# A nanobody against a DUF1233 family excisionase

The target is a DUF1233 family excisionase from Alkalinema sp. RU_4_3.

Target sequence: MNRDLMRGSEVRALLGISKKTLQRYRDDDWHEGIHYFKPKQQCYYNRPLIEDWIRNHGSDPAAHQRAMEAWLKANQTQKRSRG

Starting nanobody, numbered sequentially along the chain: QVQLQESGGGLVQAGGSLRLSCAASGTSDRPLLMGWYRQAPGKEREFVATINILRDTYYADSVKGRFTISRDNAKNTVYLQMNSLKPEDTAVYYCAVGPRPRNPYGEDMDYWGQGTQVTVSS

Co-folded model of the target and the binder:
Amino acid sequence: MNRDLMRGSEVRALLGISKKTLQRYRDDDWHEGIHYFKPKQQCYYNRPLIEDWIRNHGSDPAAHQRAMEAWLKANQTQKRSRG
Amino acid sequence: QVQLQESGGGLVQAGGSLRLSCAASGTSDRPLLMGWYRQAPGKEREFVATINILRDTYYADSVKGRFTISRDNAKNTVYLQMNSLKPEDTAVYYCAVGPRPRNPYGEDMDYWGQGTQVTVSS
């Protein structure tokens, strides 16, 4: 089953990074509720936005900002209806 | 501390082909961006091609259609297949890597190799 959400091991495989580097991205580069989520203390990661970050953050940070905003708008009613 | 080892340079006639390789070692993380740059005598170093961990590729206009960049993530190695070589391609070719998202057309890379000479005779 393919999903837009990843667990930490899947992110590490996708990006070829260590747990320490993954934590650094959460702490320094990513926003909870956008790039990753911690329901019940379990981390899940937003594949489309992480891939956009890889592609755009270095060359066009405004494009990544717009991608985050677009994602939030698209998920507002869904997010509210679930709780 | 990342170490980069280039190979595959040499002398080739115009119209010929070469394949450059660069292996990255000394890190547990795969570089998010890997690439090739070149410097001809008396000129500034210039961008040639980069490839990110998602395998998106970026090329200088002067090499589009002739050069192909690829990467083997299991070996932490980036390749540059250079076809239809011209005397203007003569330069020292440098491998470079960035462990964070960088401008794929820029030179803000964190680690650089020592370079390999490519000479294209007419």

The structures and binding effects described here are plausible, but all are computed rather than measured.

## CDR3 and its neighbouring loops

Probably, R102T leaves the binder holding the target about as tightly as before. Arg102 in CDR3 only grazes the target's Gly58 and Ser59, as does threonine, so the long, charged side chain seems to add little. The starting design remains the baseline.

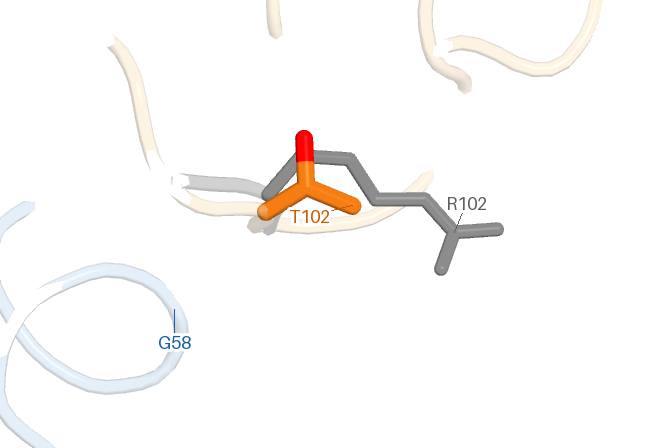
R102T near the target's Gly58, with the old side chain gray, the new one orange and target residues blue. The close-ups each come from a single predicted structure, whose polar contacts are dashed; the description keeps to bonds found in a majority of the models.

The L54K/R100K mutant's affinity probably sinks far below the baseline. Leu54 in CDR2 nestles among the target's Leu14, Glu51, Ile54 and Arg55, while Arg100 in CDR3 forms a salt bridge with the target's Asp29. The mutant cannot be placed reliably. Burying a lysine beside an arginine could be costly, but the two mutations cannot be separated.

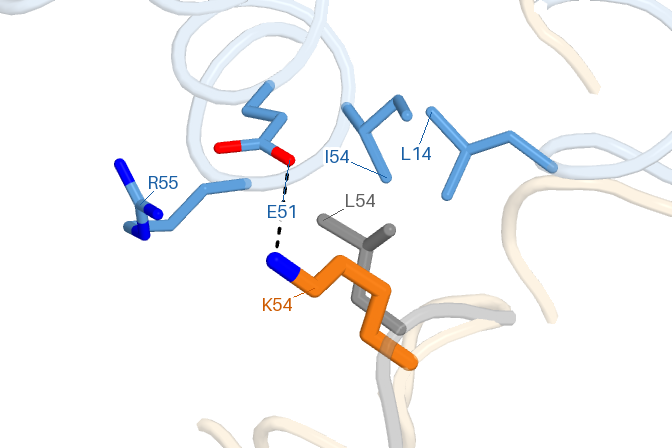
L54K among the target's Leu14, Glu51, Ile54 and Arg55.

The predicted effect of L32Y/R100T on affinity is detrimental. In CDR1, Tyr32 keeps leucine's contact with the target's Ile54 and adds a hydrogen bond to its backbone. However, the short, neutral Thr100 gives up the salt bridge, and the binder's Pro99 loses its backbone hydrogen bond to the target's Tyr25. These losses may outweigh the gain.

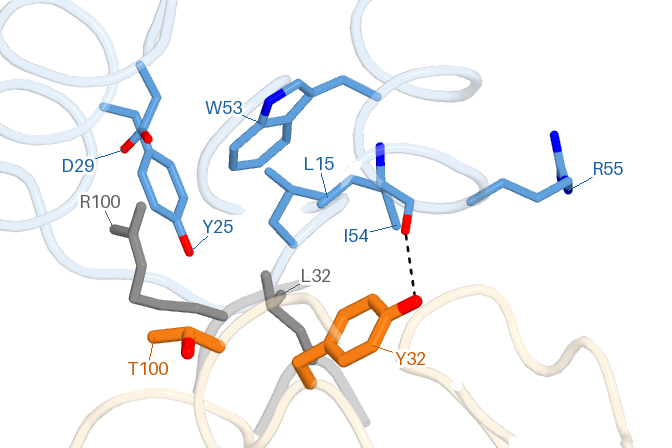
L32Y/R100T with the target's Leu15, Tyr25, Asp29, Trp53, Ile54 and Arg55.

## CDR1 and the target's Gly16 to Thr21

For the D29S/R30N mutant, predicted affinity falls relative to the baseline. The binder's Asp29 rests against the target's Ile17 and Thr21 and hydrogen-bonds to Thr21 and to both the side chain and backbone of Ser18. The binder's Arg30 meets the target's Gly16 backbone to backbone. With both replaced, no dependable binding arrangement emerges, and neither mutation can be singled out.

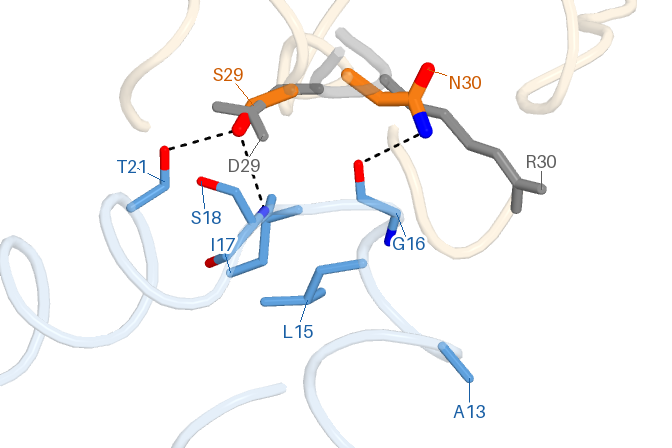
D29S/R30N beside the target's Gly16, Ile17, Ser18 and Thr21.

Against the target, the R30L form is predicted to perform better than the baseline. Leu30 keeps the packing and backbone hydrogen bond with the target's Gly16. Elsewhere, the binder's Leu32 gains contact with the target's Trp53, and its Ile53 with the target's Ile54. Shedding a long, charged side chain may let the loops settle more closely. R30L becomes the baseline.

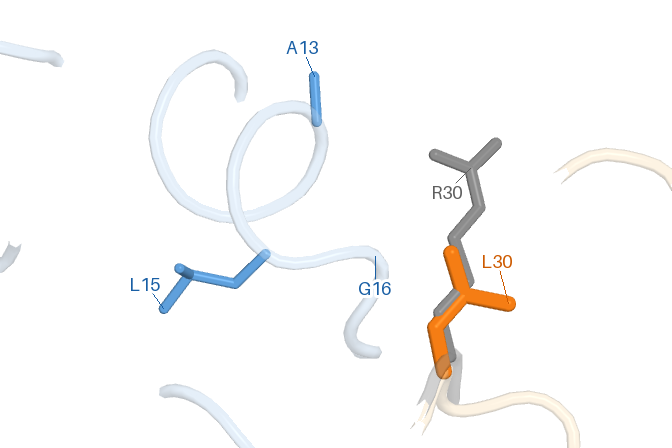
R30L beside the target's Ala13, Leu15 and Gly16.

## CDR2 and CDR1 along the target's helices

In the I53V mutant, the modelled bond with the target is about as strong as in the baseline. Valine, one carbon smaller, still touches the target's Leu15 and Ile54, so that carbon appears dispensable. The mutation is not kept here.

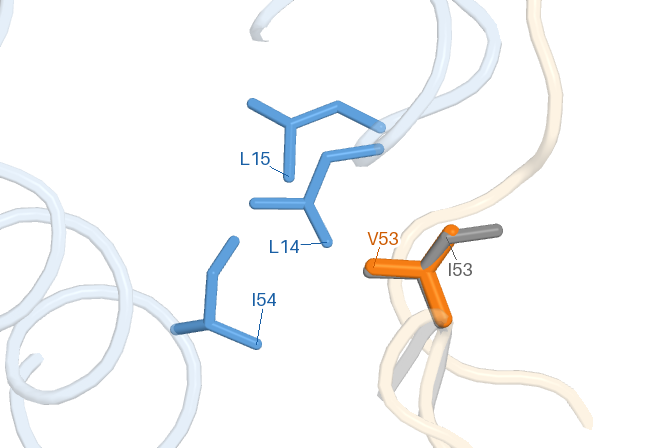
I53V near the target's Leu14, Leu15 and Ile54.

Probably, I53L/L54I leaves the binder gripping the target far less tightly. These CDR2 residues cover the target's Leu14, Leu15, Glu51, Ile54 and Arg55, and the mutant has no convincing placement. Swapping the isomers preserves hydrophobicity but moves the branch points, which suggests that shape matters at one or both positions.

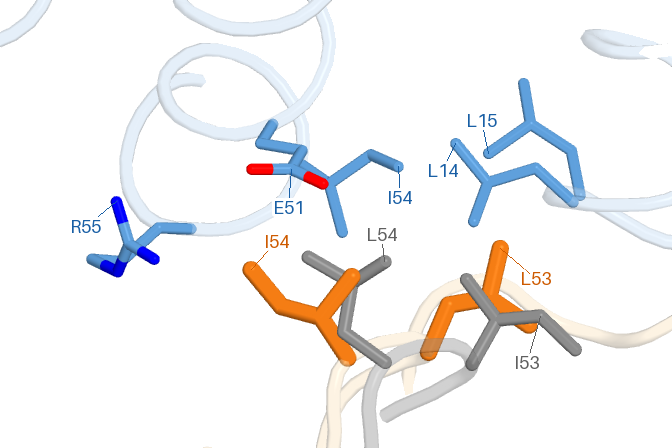
I53L/L54I with the target's Leu14, Leu15, Glu51, Ile54 and Arg55.

The D29G mutant's affinity probably drops far below the baseline. Glycine has no side chain to hydrogen-bond with the target's Ser18 and Thr21, and it may also loosen CDR1. The binder's position becomes uncertain. This single mutation points to the binder's Asp29 as an anchor.

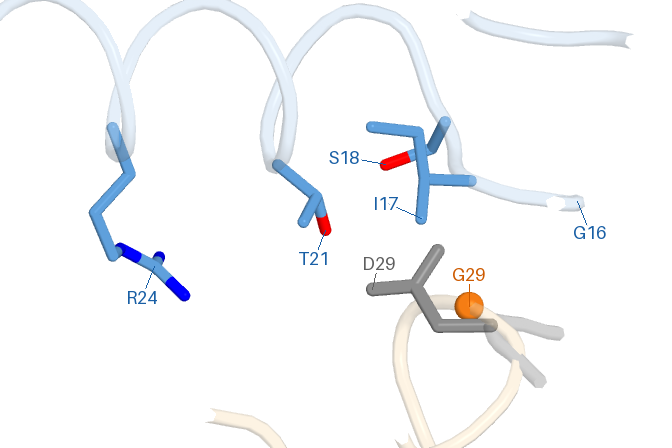
D29G beside the target's Gly16, Ile17, Ser18, Thr21 and Arg24.

The expected effect of D56G on affinity is strongly detrimental. Asp56 in CDR2 lies against the target's Arg55 and forms a salt bridge with it, whereas glycine makes no lasting contact. The binder's Leu32 picks up the target's Tyr25, but that apparently cannot replace the charge pair.

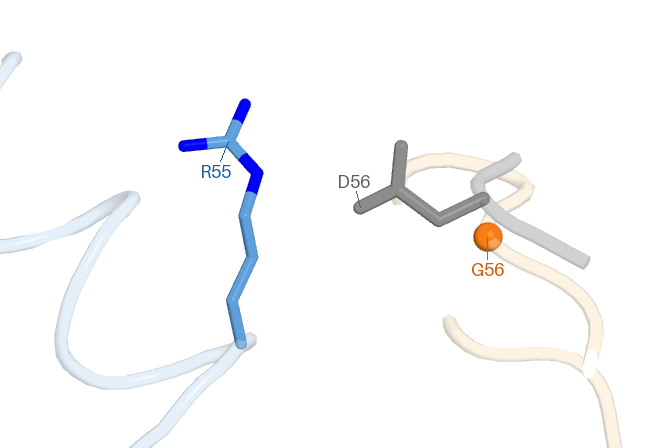
D56G next to the target's Arg55.

## The surface from the target's Leu15 to Trp53 and Ser59

For the L32R/P101A mutant, computed affinity falls far below the baseline. The binder's Leu32 sits on the target's Trp53 and Ile54, and Pro101 in CDR3 also touches that tryptophan. The mutant finds no reliable fit. A charge on this nonpolar patch, the loss of proline's rigid ring, or both could be responsible.

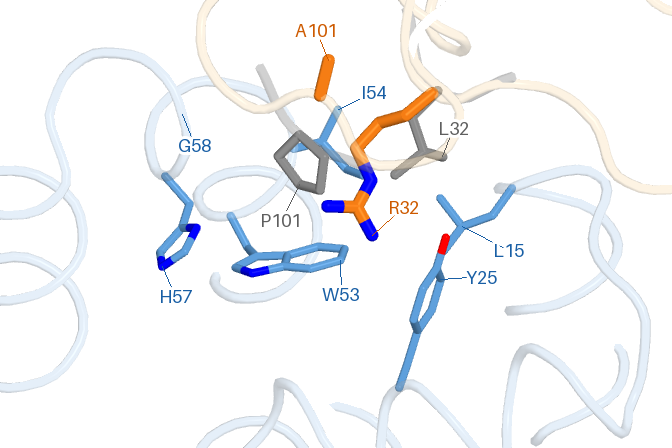
L32R/P101A laid onto the baseline's pose, near the target's Tyr25, Trp53, Ile54 and His57.

Against the target, the R102Y/P104D form is expected to perform far worse than the baseline. The binder's Arg102 and Pro104 only brush the target around Gly58 and Ser59, and neither replacement keeps a consistent contact. Such small losses do not explain the drop, though a change in CDR3's shape might.

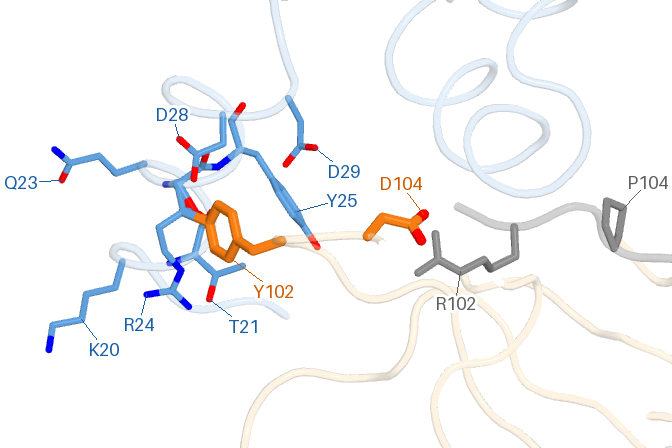
R102Y/P104D, with the old binder laid onto the new pose, near the target's Lys20, Arg24, Tyr25 and Asp29.

In the L32I/P104I mutant, the predicted bond with the target is stronger than in the baseline. Ile32 keeps contact with the target's Ile54 but leaves Trp53, and the binder's Asp29 loses its hydrogen bond to the target's Ser18 side chain. In exchange, the backbone of Ile104 hydrogen-bonds to the target's Ser59, and the binder's Pro101 reaches the target's His57. CDR3 may be better seated, though neither mutation is tested alone. Both enter the baseline.

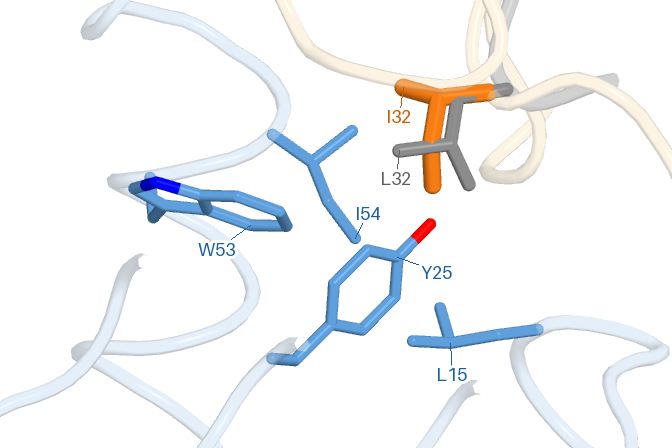
L32I among the target's Leu15, Tyr25, Trp53 and Ile54.

Probably, I53V/G98S leaves the binder holding the target more tightly. Val53 retains the contacts with the target's Leu15 and Ile54, while position 98 in CDR3 stays clear of the target as either residue, so contacts do not explain the gain. Serine might stiffen the loop, but I53V was neutral only on an earlier baseline, so the credit stays with the pair. Both are carried forward.

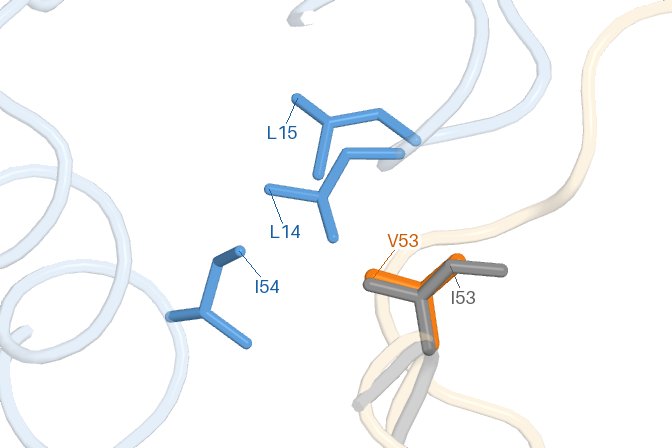
I53V with the target's Leu14, Leu15 and Ile54.

## CDR1 positions 29 and 30

The D29S/L30S mutant's affinity probably sinks far below the baseline. Yet Ser29 keeps aspartate's contacts and adds a hydrogen bond to the target's Ser18 side chain, and Ser30 adds one to the backbone of the target's Gly16. The binder's Asp56 does stop packing against the target's Arg55, but the contacts hardly account for so large a fall. Extra hydrogen bonds need not improve a design.

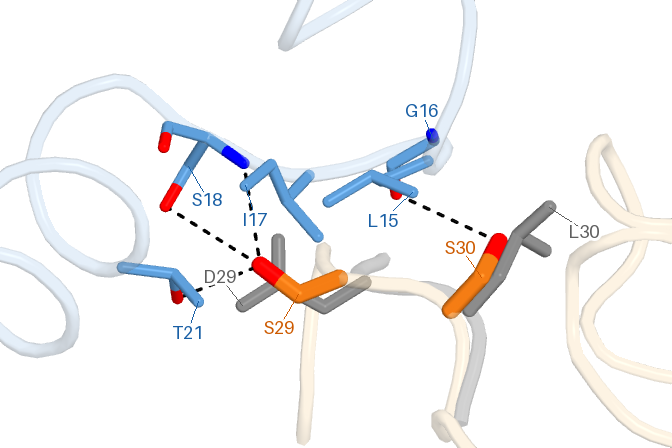
D29S/L30S beside the target's Leu15, Gly16, Ile17, Ser18 and Thr21.

The predicted effect of D29F on affinity is severely detrimental. Phenylalanine puts a bulky ring where the binder's aspartate hydrogen-bonds with the target's Ser18 backbone and Thr21, and the mutant cannot be positioned with confidence. As with glycine, a side chain unable to accept those bonds seems unsuitable.

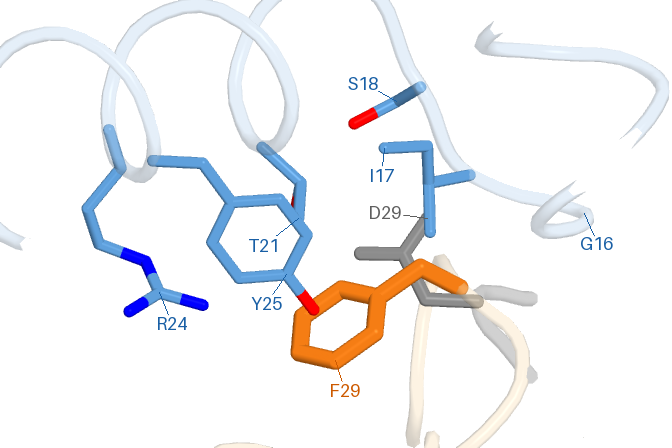
D29F laid onto the baseline's pose, near the target's Ile17, Ser18, Thr21, Arg24 and Tyr25.

For the L30N mutant, expected affinity stays about level with the baseline. Asn30 preserves the packing and backbone hydrogen bond with the target's Gly16, and the binder's Arg100 no longer sits close to the like charge of the target's Arg24. Position 30 apparently need not be hydrophobic, so R30L may have helped mainly by removing arginine. Leu30 stays.

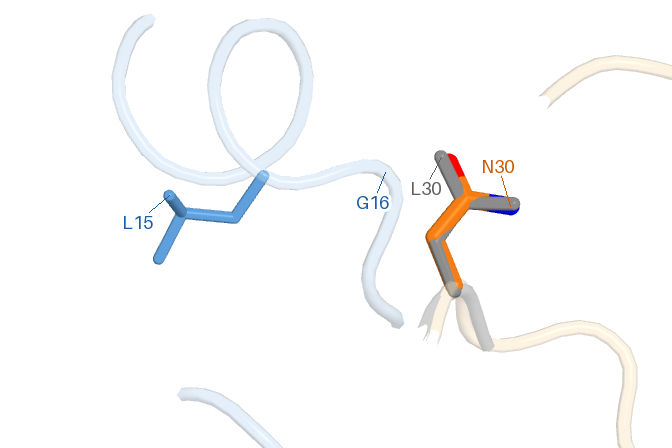
L30N beside the target's Leu15 and Gly16.

## The whole interface

The best design carries R30L/L32I/I53V/G98S/P104I and is predicted to bind far better than the start, with a confidently modelled interface.

Final sequence: QVQLQESGGGLVQAGGSLRLSCAASGTSDLPILMGWYRQAPGKEREFVATINVLRDTYYADSVKGRFTISRDNAKNTVYLQMNSLKPEDTAVYYCAVSPRPRNIYGEDMDYWGQGTQVTVSS

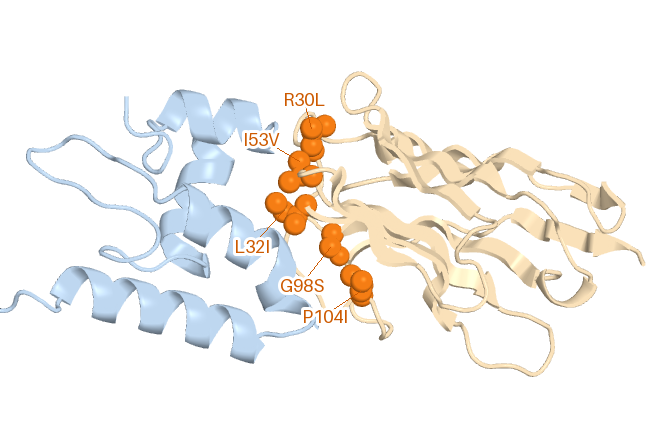
The final complex, with the target pale blue, the binder pale orange and side chains that differ from the start as orange spheres.

The predictions favor two acidic anchors on the binder: Asp29 against the target's Ser18 and Thr21, and Asp56 paired with the target's Arg55. Between them, they favor aliphatic side chains, with Ile32 on the target's Tyr25 and Ile54, valine or isoleucine at 53 on its Leu15 and Ile54, and Leu54 among its Leu14, Glu51, Ile54 and Arg55. Binder position 30 meets the target's Gly16 through its backbone and suits leucine or asparagine.

In CDR3, the favored design has Arg100 bridging to the target's Asp28 and Asp29, Pro101 on its Trp53 and His57, and the Ile104 backbone bonded to its Ser59. Ser98 accompanies them without touching the target. These CDR3 preferences, like those at 32 and 54, rest on paired mutations.

The predictions argue most clearly against replacing either aspartate. More tentatively, they disfavor charges at binder positions 32, 54 and 104, and swapping the branched side chains at 53 and 54.